The target is an ArpU family transcriptional regulator from Listeria: MEDQPLFNLADYTLPSPDELDMTETKRQIKQLIAAYRFERSNNGMRREPPVTSTLSLVTASFSNQFHSTTEQAAMDNLKNSQAYSRYQFLHERMARGLEGIDYPFDADKRIRRKNVFVRKMIRGENRIKTMKELHIEKDAYNDDLNWACTQFAYEIGIHVWKNAKTE

The starting binder is a nanobody (VHH): EVQLLESGGGEVQPGGSLRLSCAASGFTISGSVMHWYRQAPGKQREWVSTIWGEAFITYAESVKGRFTISRDNAKNTLYLQMSSLRAEDTAVYYCARPGSGSHPRDVWGQGTLVTVKP

Modelled complex:
């Protein structure tokens, strides 16, 4: 029986945007999204790995034609290619990151926060358009975007600390 | 037990090269996001580079084009190839596996000192 140390709660504290280098963290996220977009389009097929409901907001911008049964067989053979493996790896990370975006105890604000993230980081929409269409002010927009980016990046480990470690 | 152990630091002249190593134990480096950070004397810790999967490598602007992050999955080891070194690259270099939703604890190495002599 191995001695199990007590949890160090500091190790389980989710970061806040103030603890991260948000500029570099957002750059990491944008590079992940760019790689995902490239590998998805370069995959040559339109059948995707299973999509969570959260990821459906992203793939709606990329969705295209359904393939026939013969094309499904060809696409199944492509699942083992290096290009498909890279795409599948990125797809899974995108799904996990998106599922990490949360707003505790307020499902409507959680949906809003995810929407702000998708509009800005995936679609590249300007802030003013999003503020008007979602009926939110600049402070709410900035809070949602920064928290969504923090949560997304932390979920998959691509967040960049600005000053968190001192040991 | 999850551990990271850096090595390969030392003294070099400006323009020189070094390769840092980070041996991982207790987890598989190929399935993880891995970072390099550095901390110069009297300065805050600075992010240097990130690698995960085969499709995602990023660098801080201050090191882009001079540093190359890589890994050897068979040896479970992360590398940082540094070239065209400058005095401002003098720092203790740390590798890290960040905390995340699946493993909330950060894991840091002890660091390895790189000194670029003026």
């Amino acid at each position: 029986m191995e001695d199990q140390p007590l949890f160090n709660l500091a190790d389980y504290t989710l970061p806040s945007p103030d603890e991260l280098d948000m500029t570099e963290t957002k750059r990491q996220i944008k590079q992940l999204i760019a790689a995902y977009r490239f590998e998805r389009s370069n995959n040559g097929m339109r059948r995707e790995p299973p999509v969570t409901s959260t990821l459906s907001l992203v793939t709606a911008s990329f969705s295209n034609q359904f393939h026939s049964t013969t094309e499904q067989a060809a696409m199944d053979n492509l699942k083992n290619s290096q290009a498909y493996s890279r795409y599948q790896f990125l797809h899974e990370r995108m799904a996990r990151g998106l599922e990490g975006i949360d707003y505790p105890f307020d499902a409507d604000k959680r949906i809003r926060r995810k929407n702000v993230f998708v509009r800005k980081m995936i679609r590249g929409e300007n802030r003013i358009k999003t503020m008007k269409e979602l009926h939110i002010e600049k402070d709410a927009y900035n809070d949602d975007l920064n928290w969504a980016c923090t949560q997304f990046a932390y979920e998959i480990g691509i967040h960049v600390w600005k000053n968190a470690k001192t040991e | 037990e999850v551990q990271l152990l850096e090595s390969g630091g030392g003294e070099v002249q400006p323009g020189g090269s070094l390769r840092l190593s980070c041996a991982a134990s207790g987890f598989t480096i190929s399935g993880s996001v891995m970072h390099w950070y550095r901390q110069a004397p009297g300065k805050q810790r600075e992010w240097v580079s990130t690698i995960w999967g085969e499709a995602f490598i990023t660098y801080a602007e201050s090191v882009k084009g001079r540093f190359t992050i890589s890994r050897d999955n068979a040896k479970n080891t992360l590398y940082l190839q540094m070239s065209s070194l400058r005095a401002e690259d003098t720092a203790v270099y740390y590798c890290a596996r960040p905390g995340s939703g699946s493993h909330p604890r950060d894991v840091w190495g002890q660091g390895t000192l790189v000194t670029v002599k003026p």

Residues are numbered sequentially along each chain, without an antibody scheme. The site combines a helical surface, including target Q28, Q31, L32, F89 and R93, with a stretch from Y154 onward that passes from helix into loop. The binder's CDR2 faces the helices, while CDR1, CDR3 and several framework residues line the loop. All structures here are computed, as is every verdict on whether a change helps, harms or maintains binding; nothing is measured. Each trial alters the template, meaning the best design so far.

What happens when the starting binder takes W52→Y, E54→D and G101→S? W52 in CDR2 rests against target L32, F89, R93 and I158. E54 has no stable partner, and G101 in CDR3 grazes target Y154 and E155.

Result: The variant is a poorer predicted binder and is set aside. It cannot be placed reliably on the target, so its contacts cannot tell us which substitution is responsible.

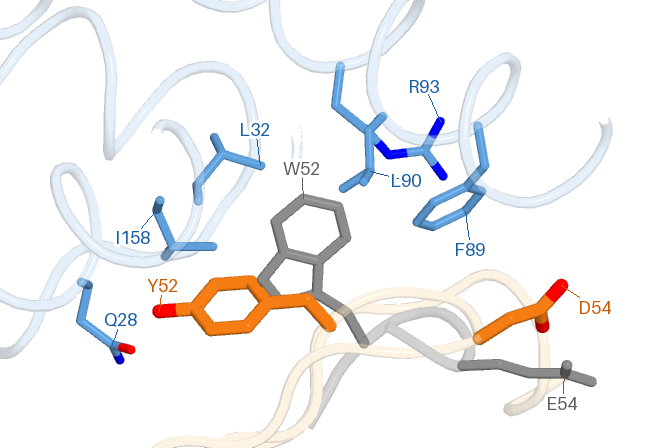
Binder W52→Y and E54→D, laid onto the template's pose near target L32, F89, R93 and I158, with old side chains gray, new ones orange and target residues blue. Here and below, any dashes link polar atoms that lie close in one sampled model; the discussion ignores those that don't recur across predictions.

How does the binder fare with V33→I, G53→S and S100→R? V33 in CDR1 lies against target G157 and I158. G53 in CDR2 brushes target F89, and S100 in CDR3 skims target Y154 through G157.

Result: This is a far poorer predicted binder, with no dependable pose. All three substitutions add bulk close to the target, so crowding is plausible, though none is tested alone.

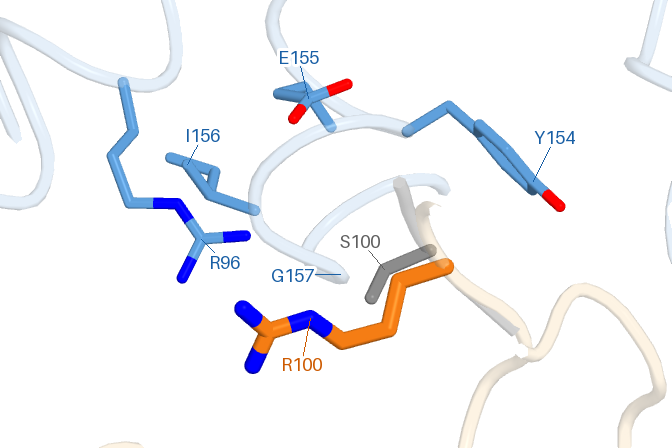
Binder S100→R with target R96 and Y154 through G157.

What does W52→Y do by itself? It replaces the tryptophan that spans target L32, F89, R93 and I158.

Result: Tyrosine makes a much poorer predicted binder, again without a reliable pose. Its smaller ring may fit differently, or its hydroxyl may lack a partner in this largely nonpolar patch. One aromatic residue need not stand in for another.

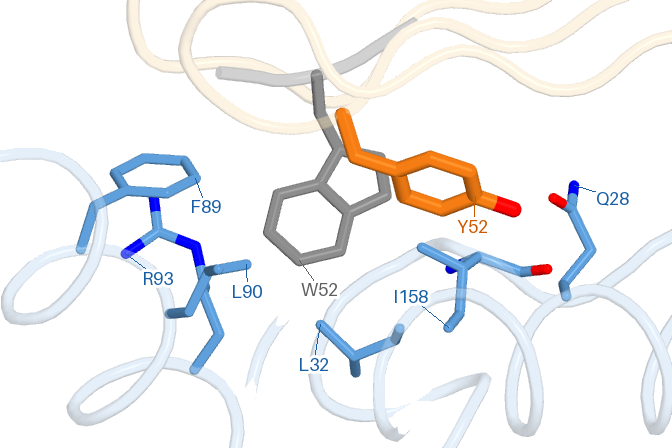
Binder W52→Y, laid onto the template's pose among target L32, F89, R93 and I158.

What follows from S100→G in CDR3, where serine makes only glancing contact with target Y154 through G157?

Result: The variant is a better predicted binder and becomes the template. The backbone of G100 hydrogen bonds to target Y154. Elsewhere, binder F56 gains contact with target I158, and binder W47 loses target E24. Glycine may let the loop settle into a more favorable shape than serine allows.

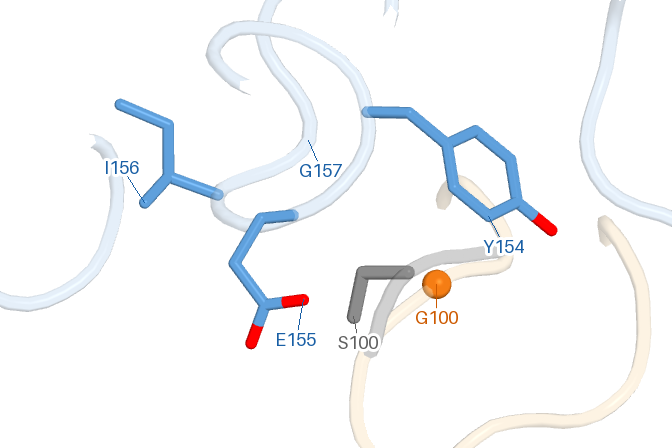
Binder S100→G beside target Y154, E155, I156 and G157.

How do H35→T, W52→I and A55→E act together? H35 in CDR1 hydrogen bonds to the backbone of target G157. In CDR2, W52 now touches target F89, R93, I156 and I158, and A55 meets target R86 and L90.

Result: They give a far poorer predicted binder. T35 has no lasting contact, I52 keeps only target F89 and I158, and E55 keeps only target R86. The hydrogen bond from binder T50 to target Q28 disappears, as does the contact of binder F56 with target I158. Threonine is probably too short to replace histidine, but the blame may be shared.

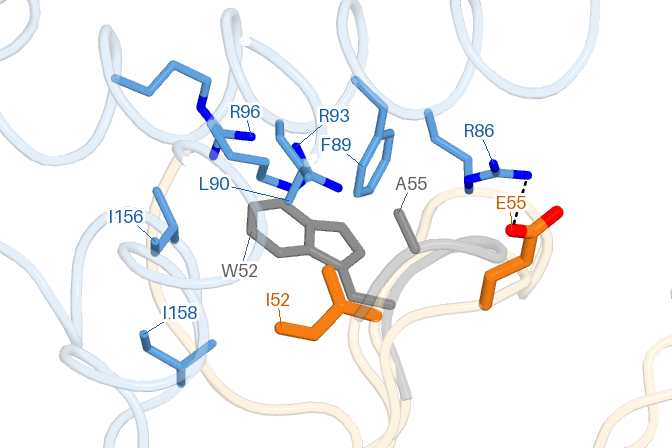
Binder W52→I and A55→E with target R86, F89, L90, R93 and I158.

Does E54→H matter, given that this CDR2 glutamate only brushes target Q82?

Result: It yields a much poorer predicted binder whose placement is uncertain. So faint a contact does not explain the loss. The negative charge may be useful near target R86, but that is conjecture.

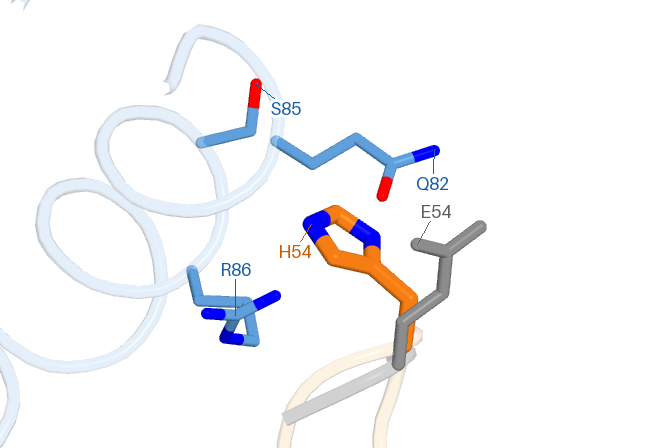
Binder E54→H near target Q82, S85 and R86.

What about E54→T, Y59→F and D106→N? E54 brushes target Q82, and the backbone of Y59, also in CDR2, hydrogen bonds to target R27. D106 in CDR3 lies against target W161 and hydrogen bonds to it.

Result: The combination is a poorer predicted binder. N106 preserves the interactions with target W161, and binder A55 gains target F89. However, T54 merely grazes target R86, and F59 grazes target Q31 without bonding to R27. That lost bond or the removal of negative charge could be the cost.

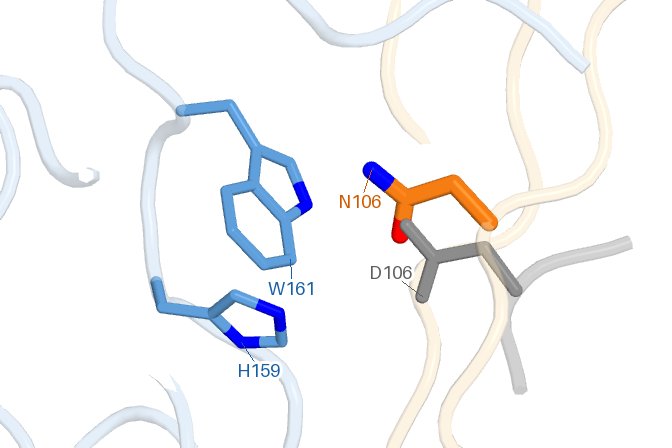
Binder D106→N with target H159 and W161.

What comes of V33→P, W52→L and G101→P? In the template, V33 touches target G157, W52 covers target F89, R93, I156 and I158, and G101 just reaches target E155.

Result: This is a far better predicted binder, and all three substitutions join G100 in the template. P33 keeps target G157, L52 rests on target F89, and P101 settles against target Y154 and E155. Binder H35 gains target I158, and binder W47 regains target E24. The prolines may hold their loops in suitable shapes while leucine keeps a nonpolar contact, but the credit cannot be divided.

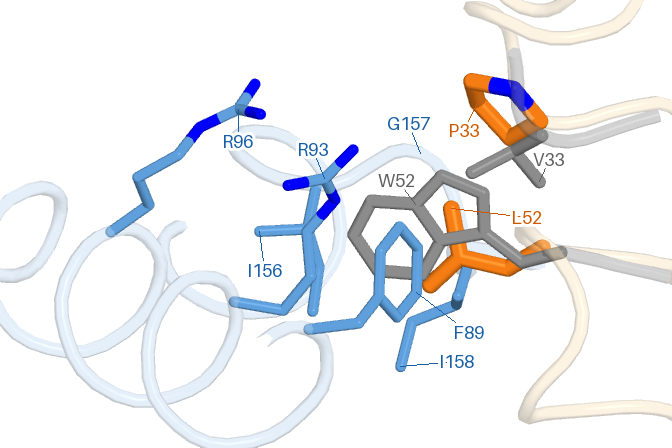
Binder W52→L and V33→P with target F89, R93, G157 and I158.

What if L52→W, G100→S and P101→G restore three starting residues? L52 touches target F89, the G100 backbone bonds to target Y154, and P101 lies against target Y154 and E155.

Result: A poorer predicted binder emerges, so P33 alone does not match the template. W52 spreads over target L32, F89, R93 and I158, and S100 retains the backbone bond. G101 only skims its neighbors, and binder H35 loses target I158. Tryptophan's broader reach apparently fails to offset looser packing elsewhere.

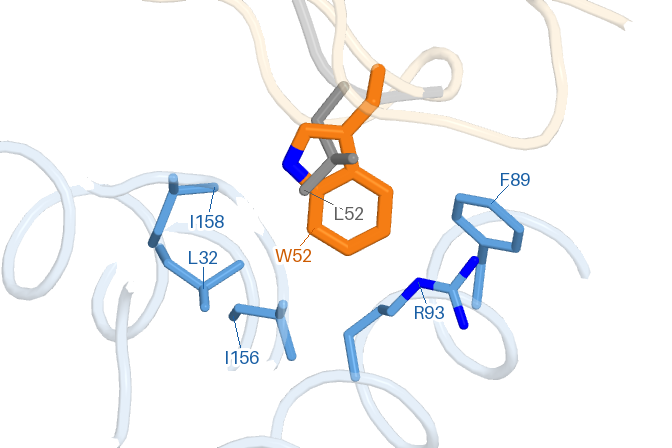
Binder L52→W among target L32, F89, R93, I156 and I158.

What is the effect of S102→R, at a CDR3 position with no consistent target contact?

Result: Predicted binding is essentially unchanged, and the template keeps serine. Arginine finds no steady partner either, which probably explains why its size and charge matter so little.

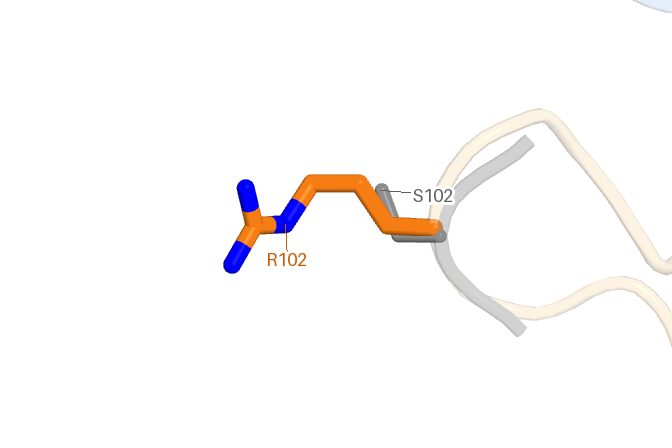
Binder S102→R, with no target residue close enough to draw.

How does the binder respond to F56→S? This CDR2 phenylalanine sits against target Q31, L32 and I158.

Result: It becomes a far poorer predicted binder. S56 scarcely reaches target Q31 and L32. New packing of binder T50 and T58 against target Q28, and of binder L52 against target I158, does not compensate. The ring likely bridges helix and loop with a nonpolar surface that serine cannot supply.

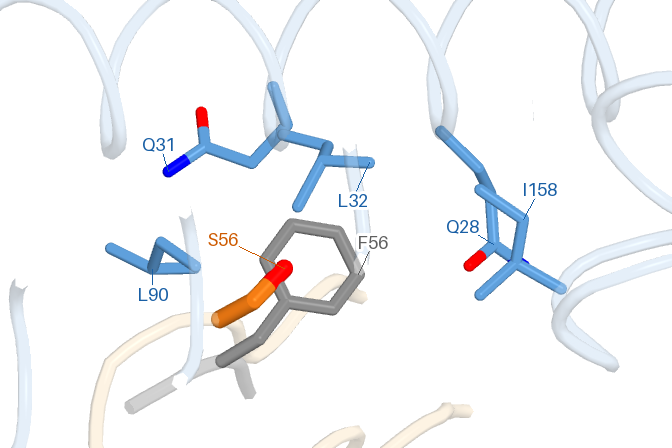
Binder F56→S with target Q28, Q31, L32, L90 and I158.

Where do P33→V, P101→S and S102→G lead? P33 touches target G157, P101 touches target Y154 and E155, and S102 has no regular partner.

Result: The variant is a much poorer predicted binder and adopts a different pose. V33 now meets target A95, L98 and E99, with a backbone hydrogen bond to E99. S101 touches target G100 and bonds through its backbone to target E155, while binder G102 stays unengaged. Removing both prolines and adding a glycine may loosen the loops that set the earlier orientation.

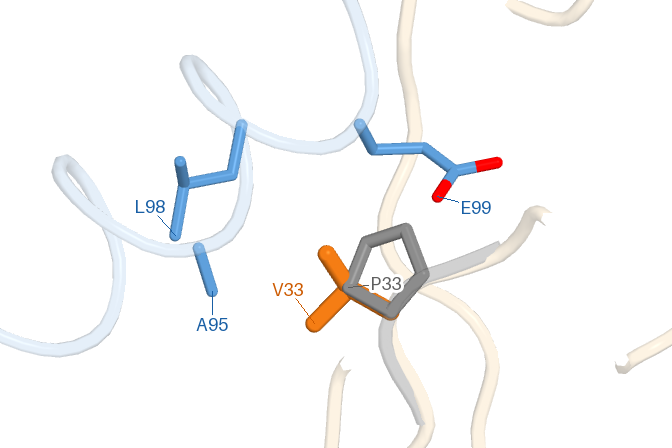
Binder P33→V near target A95, L98 and E99, with the template laid onto the variant's pose.

What do Y59→L, G99→N and D106→N bring? The Y59 backbone bonds to target R27, G99 in CDR3 grazes target Y154 and H159, and D106 both touches and bonds to target W161.

Result: This is a comparable predicted binder, and the template stands. L59 and N106 keep their hydrogen bonds, while N99 lies against target Y154 and bonds to its backbone. Binder L52 gains target I156, and binder P104 and R105 form hydrogen bonds to target Y154 and T13, respectively. In exchange, binder Q44 loses target N163, G100 its bond to target Y154, and P101 its contact with target E155. The gains and losses seem to cancel.

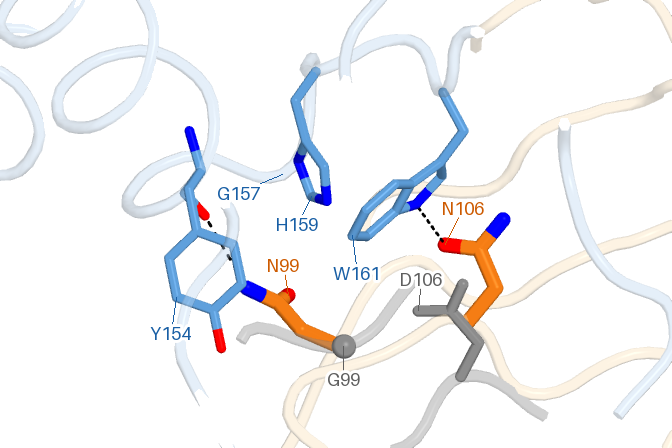
Binder G99→N and D106→N with target Y154, G157, H159 and W161.

What happens with G100→F, which puts a large ring on the residue whose backbone bonds to target Y154?

Result: Predicted binding stays about level, and glycine is retained. F100 lightly touches target Y154, E155 and G157 without the bond, and binder Q44 loses target N163. In this template, neither small size nor that bond appears essential, so the contacts do not fully explain glycine's earlier advantage over serine.

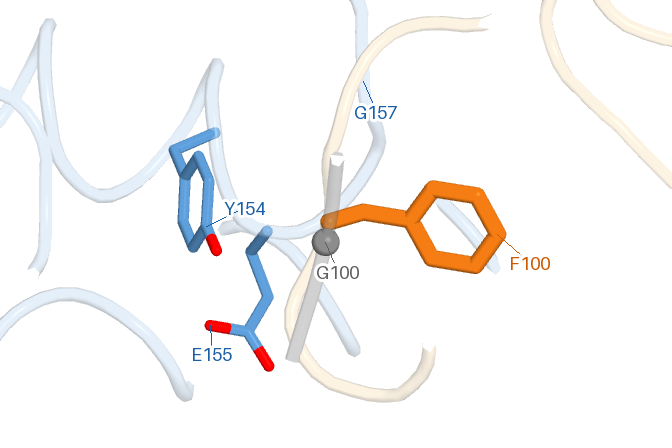
Binder G100→F beside target Y154, E155 and G157.

How does P101→M compare, replacing the proline that rests on target Y154 and E155?

Result: The two are similar predicted binders, so proline stays. M101 only brushes target L14, Y154 and E155, while binder T58 gains packing against target Q28. Proline's rigidity and close fit seem dispensable here when the rest of the template is intact.

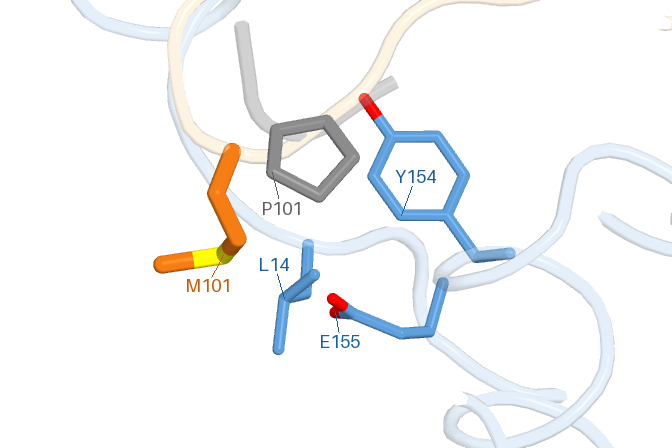
Binder P101→M near target L14, Y154 and E155.

What is the outcome of G53→Y, Y59→N and P104→R? G53 grazes target F89, the Y59 backbone bonds to target R27, and P104 in CDR3 touches target D11.

Result: Together they make a poorer predicted binder. Y53 lies against target R86 and F89, R104 meets target Y12, and binder T50 and T58 press against target Q28. But N59 loses steady contact, and binder A55, F56 and G100 lose their respective interactions with target L90, I158 and Y154. The larger side chains may gain their contacts by displacing their neighbors.

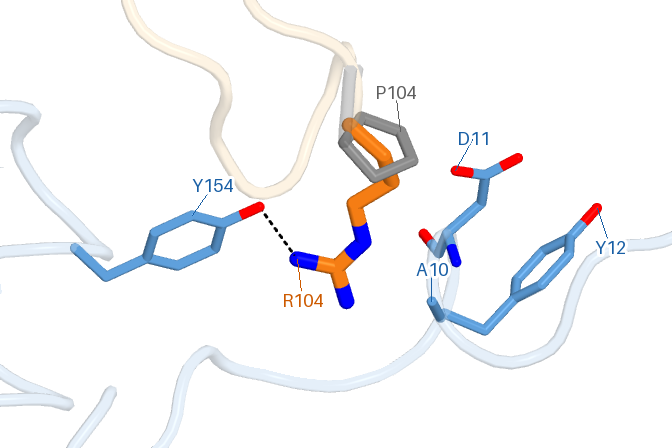
Binder P104→R with target A10, D11, Y12 and Y154.

How do P33→V, G100→S and P104→E play out? P33 rests on target G157, the G100 backbone bonds to target Y154, and P104 touches target D11.

Result: The design is a far poorer predicted binder, with no trustworthy pose. Glutamate may be repelled by target D11, valine may loosen CDR1, and serine undoes an earlier gain. Their separate effects are unknown.

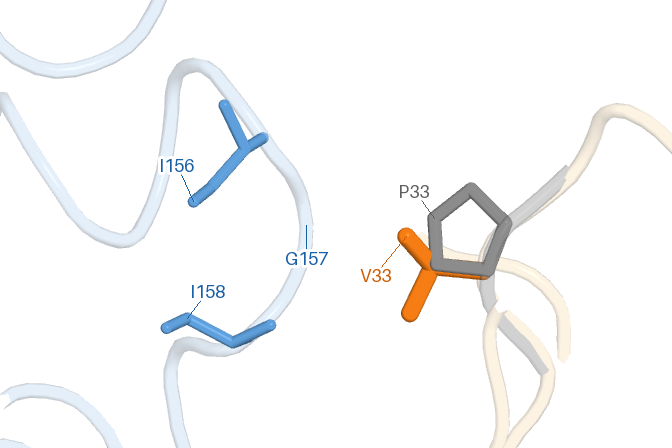
Binder P33→V, laid onto the template's pose beside target I156, G157 and I158.

The best design overall carries V33→P, W52→L, S100→G and G101→P, and is a far better predicted binder than the start, with a confidently modelled interface: EVQLLESGGGEVQPGGSLRLSCAASGFTISGSPMHWYRQAPGKQREWVSTILGEAFITYAESVKGRFTISRDNAKNTLYLQMSSLRAEDTAVYYCARPGGPSHPRDVWGQGTLVTVKP

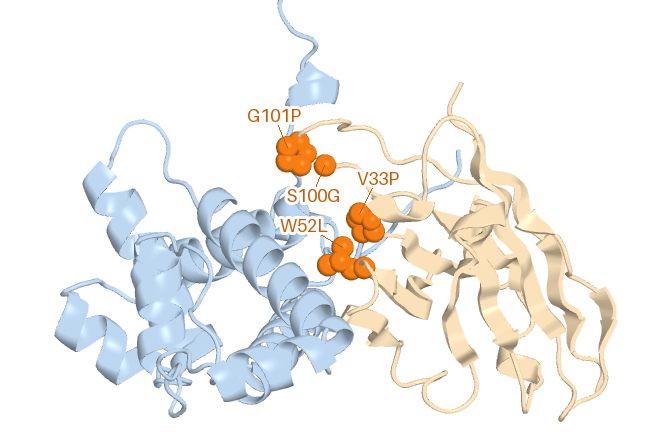
The whole final complex, with the target pale blue, the binder pale orange and side chains that differ from the start as orange spheres.

Against this target's helices, the predictions favor nonpolar CDR2 side chains. The clearest case is the large ring of binder F56 on target Q31, L32 and I158. Binder L52 meets target F89, and A55 meets target R86 and L90. Beside them, the hydroxyl-bearing T50 and T58 bond to target Q28, and the backbone at binder position 59 bonds to target R27.

Along the target loop, the favored design uses side chains that can hydrogen bond to exposed backbone: binder H35 to target G157, and framework Y37 to target W161. Framework Q44, R45, W47 and W108 add packing, and either aspartate or asparagine at binder 106 bonds to target W161. Proline looks preferable at binder 33, although it is only tested alongside other changes. CDR3 is more permissive: glycine or phenylalanine serves at 100, proline or methionine at 101, and serine or arginine at 102.

The predictions argue against tyrosine at binder 52, histidine at 54 and serine at 56, and less strongly against serine at 100. Shortening H35 or placing a charge at 104 is suspect too, though that evidence comes only from combined substitutions.